Q: The target is isomaltosyltransferase (CtsY) from Sporosarcina globispora, possibly just one domain of it: VEYEAEFGVQSGVSTNTNHAGYTGTGFVDGFETLGDNVAFDVSVKAAGTYTMKVRYSSGAGNGSRAIYVNNTKVTDLALPQTTSWDTWGTATFSVSLSTGLNTVKVSYDGTSSLGINFDNIAIV

The starting binder is an antibody Fv: VH: EVQLVESGGGLVQPGRSLRLSCAASGFTFDDYAIHWVRLAPGKGLEWVSGISWDSGSIGYADSVKGRFTISRDNAKNSLYLQMNSLRAEDTALYYCAKDRMKRKESYAFDVWGQGTTVTVSS VL: QSVVTQPPSASGSLGQSVTISCTGTSSDVGGWHFVSWYQQHPGKAPKLMIHHVSKRPSGVPDRFSGSKSGNTASLTVSGLQAEDEADYYCSSYAGSNLVFGGGTKLTVL

Structure prediction before any mutation:
Amino acid sequence: VEYEAEFGVQSGVSTNTNHAGYTGTGFVDGFETLGDNVAFDVSVKAAGTYTMKVRYSSGAGNGSRAIYVNNTKVTDLALPQTTSWDTWGTATFSVSLSTGLNTVKVSYDGTSSLGINFDNIAIV
Amino acid sequence: EVQLVESGGGLVQPGRSLRLSCAASGFTFDDYAIHWVRLAPGKGLEWVSGISWDSGSIGYADSVKGRFTISRDNAKNSLYLQMNSLRAEDTALYYCAKDRMKRKESYAFDVWGQGTTVTVSS
Amino acid sequence: QSVVTQPPSASGSLGQSVTISCTGTSSDVGGWHFVSWYQQHPGKAPKLMIHHVSKRPSGVPDRFSGSKSGNTASLTVSGLQAEDEADYYCSSYAGSNLVFGGGTKLTVL
Repeated sequence: VEYEAEFGVQSGVSTNTNHAGYTGTGFVDGFETLGDNVAFDVSVKAAGTYTMKVRYSSGAGNGSRAIYVNNTKVTDLALPQTTSWDTWGTATFSVSLSTGLNTVKVSYDGTSSLGINFDNIAIV
Repeated sequence: EVQLVESGGGLVQPGRSLRLSCAASGFTFDDYAIHWVRLAPGKGLEWVSGISWDSGSIGYADSVKGRFTISRDNAKNSLYLQMNSLRAEDTALYYCAKDRMKRKESYAFDVWGQGTTVTVSS
Repeated sequence: QSVVTQPPSASGSLGQSVTISCTGTSSDVGGWHFVSWYQQHPGKAPKLMIHHVSKRPSGVPDRFSGSKSGNTASLTVSGLQAEDEADYYCSSYAGSNLVFGGGTKLTVL
């Protein structure tokens, strides 16, 4: 299941379409201030370890974003440089999810770097 | 100190050419898009042209397209505006201005120069 | 040729609030989140006050706020102070170029 970034709950960020290749109706950018994030309600039918992936563009270099699940930081996700802002990469991470609803956040925190364009997140 | 300094303005006759320069210091020039914005009497600010950090994306206002050429020399930390076929309506104070985002567009300019005056008159 | 419209003047008394509008189209102000506001005092270069519609750069007082509804962006200055008297310009990305509003002279009474 894919969760489009532009339909997540946005805090301090915004949806734009000025680069090609995004899925859905746009992508999210504007990760600039500590605490800027997009949050998703991710529902699973069984507790366990899941692999999730982020589709992103990082045209300025090797970026990173923090991943939070239910307000607990899980990882600093590396977002390797893409060839341009019109090319998109994927980055994967493992996360423990509880049965039912989980809040998954892609966040700019004190360990995050660079601007990035965030397209979607998905359970693999 | 982050600084942009424009030069090359002056008085020119209509139809002639002029080249503006903008010298940057205090930041890594090749990490930022830079733009020319002009302030004309009675017209306020007008975006003229912009160029990305690697010159891979260039834009011009319709009023100058085909007449003006923006370029940059990252080795010299310099931005240029070649202005050909100048008209009276090009008379303005010309600023160079830095996009705030490193190697990403935001179209928000956090550092401006003091400007250089171009006067196009017979 | 995109043009965004601002009132040529606005005024408010010390301590009050004033809102300056910036009206464009769905191809600029309404279509993008690249909307900025600049303050310019006489003889000085413009200063960035708001970017991305509503975000304040470091060092800009929180009495400056930005918002957008439809094709109109707004700058609100609350708790007006004498130093707020200046020209204010909005700008917006317009798909292939950037456009500025015509400017608003804010007078503090």

How does it sit on the target?

A: All structures and binding changes here are computed predictions, not observations. Numbering is sequential along each chain, and binder residues are marked VH or VL.

In CDR-H3, VH Arg100 and VH Lys104 form salt bridges with target Glu32 and Asp29, respectively. VL Trp32, VL Phe34 and VL Tyr93 gather around target Asn18, while VL Lys55 pairs with target Asp36.

Q: What does mutating VH Arg103 to Tyr do?

A: This CDR-H3 arginine rests against target Ala60. The variant ranks far worse than the start, which remains the reference, the best design so far. No reliable pose emerges, and that contact alone hardly explains why.

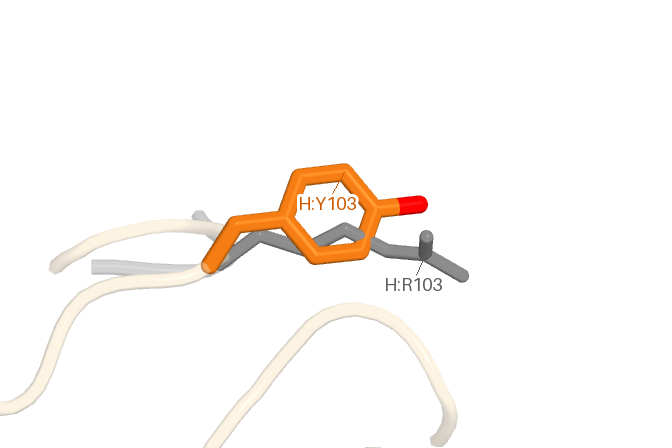
VH Arg103 to Tyr, with the old side chain gray, the new one orange and target residues, in views that include them, blue. These views use one predicted model apiece and draw its polar contacts as dashes; the discussion ignores those that don't recur across predictions.

Q: And VL Trp32 to Gln?

A: The tryptophan, in CDR-L1, lies against target loop residues Thr17 and Asn18. Glutamine ranks far worse, and the binder cannot be placed with confidence. A flexible polar side chain may be a poor substitute for a flat ring here.

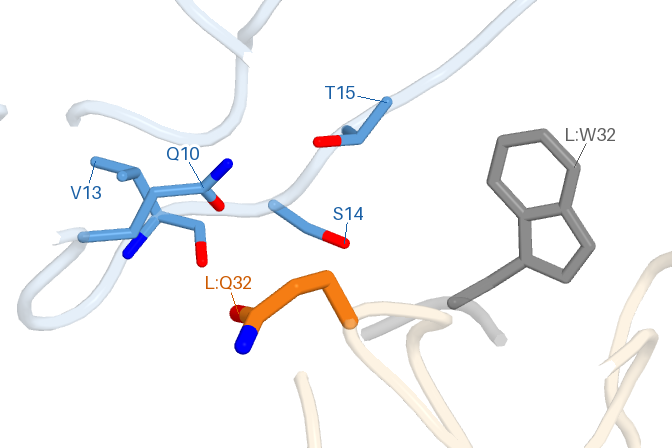
VL Trp32 to Gln, with the old binder overlaid on the new pose, near target Gln10, Val13, Ser14 and Thr15.

Q: What about VL Trp32 to Phe?

A: Replacing the same ring beside target Thr17 and Asn18 this way ranks slightly better, giving a new reference. Phenylalanine keeps only the Asn18 contact, and VL Lys55 loses a hydrogen bond to the target Gly30 backbone. A smaller ring seems sufficient, though the contacts do not explain the gain.

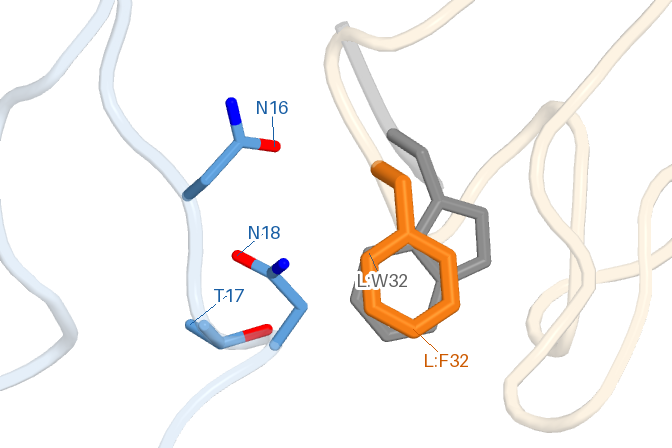
VL Trp32 to Phe, beside target Asn16, Thr17 and Asn18.

Q: How do VH Lys102 to Gly and VL Phe34 to Gln fare together?

A: The CDR-H3 lysine has no steady target contact, while the CDR-L1 phenylalanine leans on target Asn16 and Asn18. The pair ranks far worse, without a dependable pose. Either the lost ring or a loop loosened by glycine could be responsible.

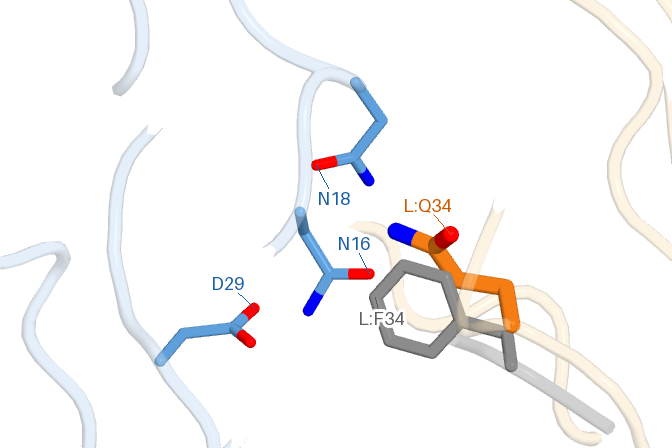
VL Phe34 to Gln, with target Asn16, Asn18 and Asp29.

Q: Suppose VH Trp53 goes to Leu and VL Tyr93 to Gln?

A: In the reference, the CDR-H2 tryptophan only grazes target Ala60 and Trp85, and the CDR-L3 tyrosine sits against target Asn18. This trial ranks far worse and leaves the placement uncertain. Losing aromatic surface may matter, but the two effects cannot be separated.

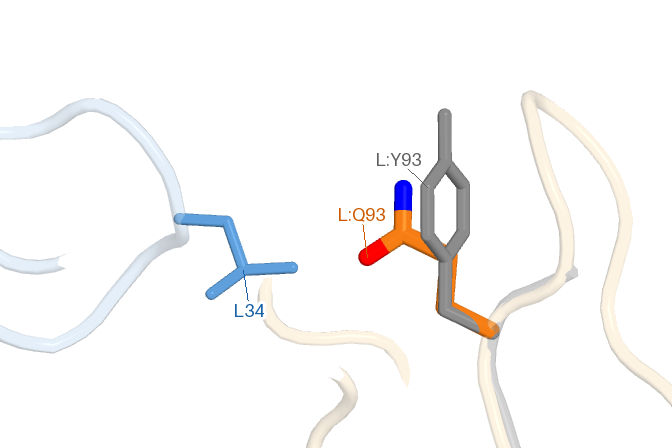
VL Tyr93 to Gln, with the old binder overlaid on the new pose, near target Leu34.

Q: What happens with VL Phe34 to Asn alone?

A: This removes the ring against target Asn16 and Asn18, and the design ranks far worse. No convincing pose forms. With nothing else changed, it suggests that a short amide cannot fill the ring's space.

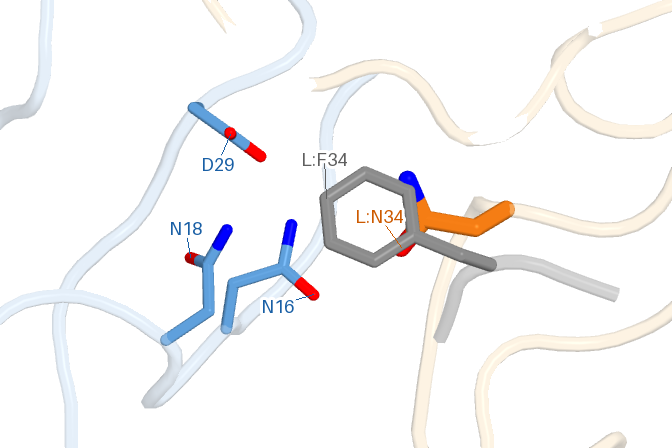
VL Phe34 to Asn, with target Asn16, Asn18 and Asp29.

Q: And VH Met101 to Trp with VL Phe34 to Tyr?

A: The CDR-H3 methionine brushes target Phe31 and Glu32, and the phenylalanine still covers target Asn16 and Asn18. The combination ranks better and becomes the reference.

VH Trp101 lies against target Asp29 and Gly30 and hydrogen-bonds to Glu32. VL Tyr34 keeps the ring's contacts and adds hydrogen bonds to target Asn18 and Asp29. Elsewhere, VH Trp53 and VH Arg103 gain contacts with target Trp85. VH Glu105 loses hydrogen bonds to target Asn18 and His19 but escapes the like charge of Asp29. Rings that donate hydrogen bonds plausibly suit this acidic patch, though neither mutation can take sole credit.

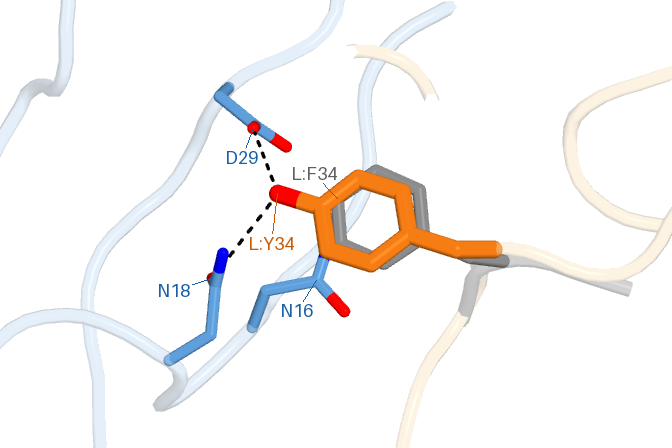
VL Phe34 to Tyr, with target Asn16, Asn18 and Asp29.

Q: What does VL His51 to Gln do?

A: This framework histidine makes only glancing contact with target Glu32. Glutamine ranks better and is carried forward. It hydrogen-bonds to Glu32, perhaps because its flexible amide reaches the carboxylate more easily. VH Trp101 also settles against that glutamate, while VL His33 loses a hydrogen bond to the target Thr15 backbone.

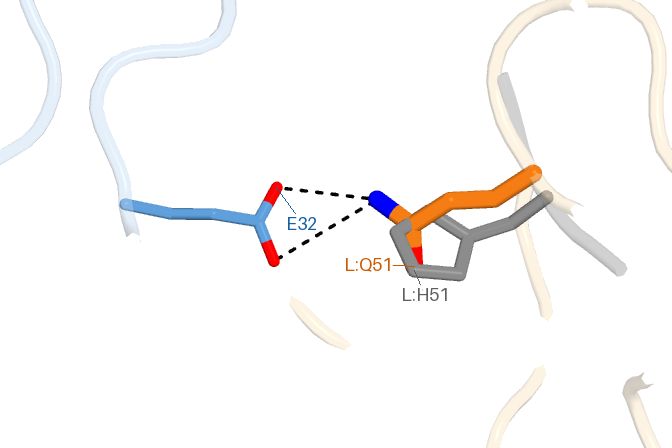
VL His51 to Gln, beside target Glu32.

Q: How about VH Lys102 to Trp with VL His33 to Gln?

A: The lysine now skims target Ala60 and Leu114. The CDR-L1 histidine rests on target Ser14 and makes a backbone hydrogen bond to Asn16. Together the mutations rank worse, so neither is kept.

Tryptophan lies against target Ala60 and Leu114, and glutamine preserves the histidine's contacts while also pressing on Asn16. VH Lys104 loses its packing against target Asp29, which might contribute, but the contacts give no clear explanation.

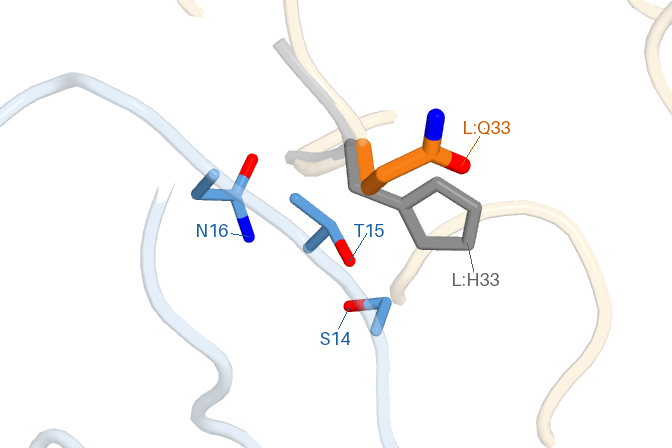
VL His33 to Gln, with target Ser14, Thr15 and Asn16.

Q: And VH Lys102 to Asp with VH Lys104 to His?

A: VH Lys102 lightly touches target Ala60 and Leu114. VH Lys104 forms a salt bridge with target Asp29, lies along Trp85 and Gly115, and hydrogen-bonds to Asn117. The variant ranks far worse, with no trustworthy pose. Removing positive charges and adding a negative one probably suits this acidic surface poorly, though either mutation could dominate.

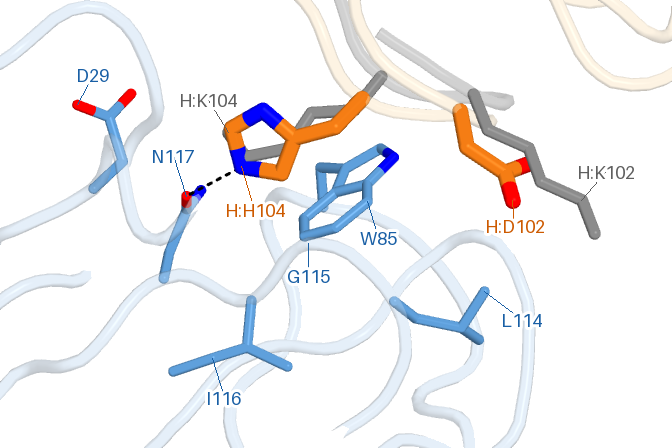
VH Lys104 to His and VH Lys102 to Asp, with target Asp29, Trp85, Leu114, Gly115 and Asn117.

Q: What about VH Lys102 to Tyr with VL His52 to Tyr?

A: Both old residues sit at the edge of contact, the lysine by target Ala60 and Leu114, the CDR-L2 histidine by target Glu32. This pair ranks better and gives the new reference.

VH Tyr102 covers target Ala60 and Leu114. VL Tyr52 fits against target Val13, Ser14 and Gly30, hydrogen-bonding to the Ser14 and Asp29 backbones and the Asp29 side chain. VL His33 gains a hydrogen bond to target Ser14, while VL Gln51 loses its bond to Glu32. The tyrosines probably fill underused space, but their separate shares are unknown.

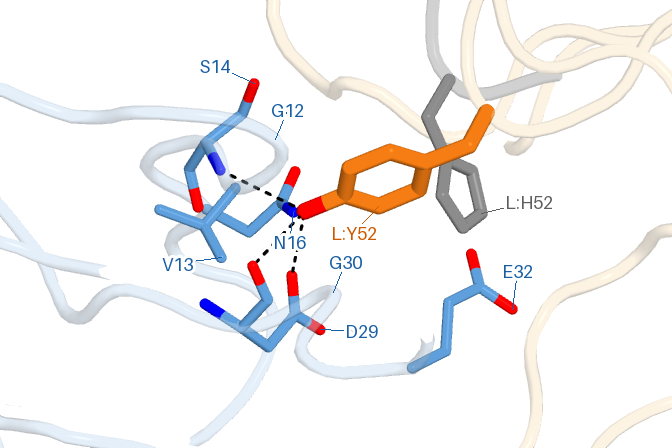
VL His52 to Tyr, with target Val13, Ser14, Asp29, Gly30 and Glu32.

Q: What follows from VL Lys55 to Asn?

A: This CDR-L2 lysine forms salt bridges with target Glu32 and Asp36 and hydrogen-bonds to the Gly12 and Gly30 backbones. Asparagine ranks far worse, and the pose becomes uncertain. It likely lacks both the reach and the charge for that network.

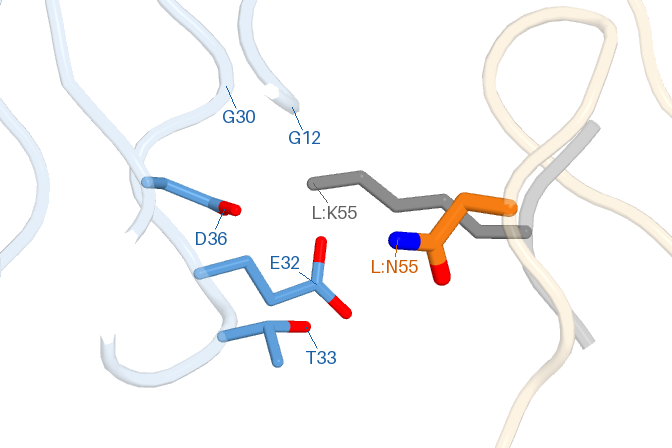
VL Lys55 to Asn, with target Gly12, Gly30, Glu32 and Asp36.

Q: And VH Lys104 to Tyr with VL Tyr52 to Val?

A: Both old residues engage target Asp29, the lysine by a salt bridge beside Trp85, the tyrosine by hydrogen bonds beside Gly30. The result ranks far worse and has no reliable placement. Stripping Asp29 of both partners is a plausible cause, though neither mutation is tested alone.

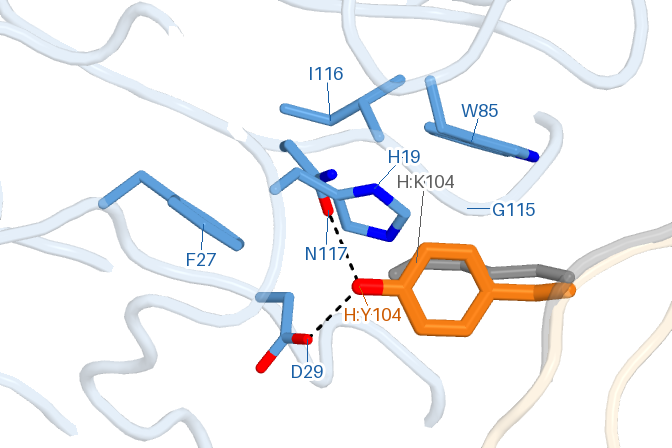
VH Lys104 to Tyr, with target Asp29, Trp85, Gly115 and Asn117.

Q: What does VH Trp101 to His do?

A: The tryptophan lies against target Gly30 and Glu32 and hydrogen-bonds to the latter. Histidine ranks about the same, so the reference stands. It merely brushes target Gly115, but VH Glu105 regains hydrogen bonds to target Asn18 and His19, which may compensate.

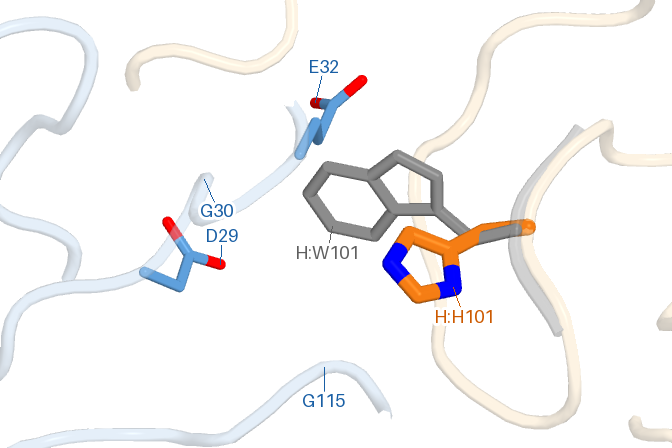
VH Trp101 to His, with target Asp29, Gly30, Glu32 and Gly115.

Q: Which design ranks best overall?

A: The one carrying VH Trp101 and Tyr102 with VL Phe32, Tyr34, Gln51 and Tyr52. It ranks far better than the start and has a confidently predicted interface. Its sequence is: VH: EVQLVESGGGLVQPGRSLRLSCAASGFTFDDYAIHWVRLAPGKGLEWVSGISWDSGSIGYADSVKGRFTISRDNAKNSLYLQMNSLRAEDTALYYCAKDRWYRKESYAFDVWGQGTTVTVSS VL: QSVVTQPPSASGSLGQSVTISCTGTSSDVGGFHYVSWYQQHPGKAPKLMIQYVSKRPSGVPDRFSGSKSGNTASLTVSGLQAEDEADYYCSSYAGSNLVFGGGTKLTVL

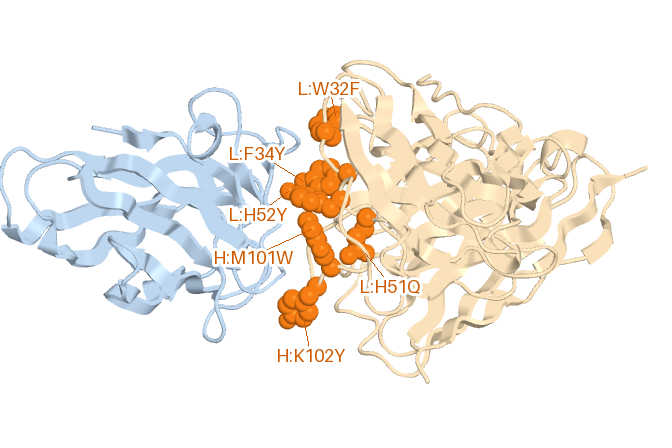
The final complex, with the target pale blue, the binder pale orange and side chains that differ from the start as orange spheres.

Q: What does this target want from a binder?

A: The predictions favor long, positive side chains facing its acids: VH Lys104 at target Asp29, VL Lys55 at Glu32 and Asp36, and the untested VH Arg100 at Glu32. They favor rings around target Asn18, at VL 32, VL 34 and probably VL 93. Tyrosines at VL 34 and VL 52 add hydrogen bonds to target Asp29, and one at VH 102 covers target Ala60 and Leu114, though each arrives with a second mutation. VH 101 accepts tryptophan or histidine.

The predictions argue against swapping the rings around target Asn18 for amides, removing the salt-bridging lysines, or replacing VH Arg103 with tyrosine.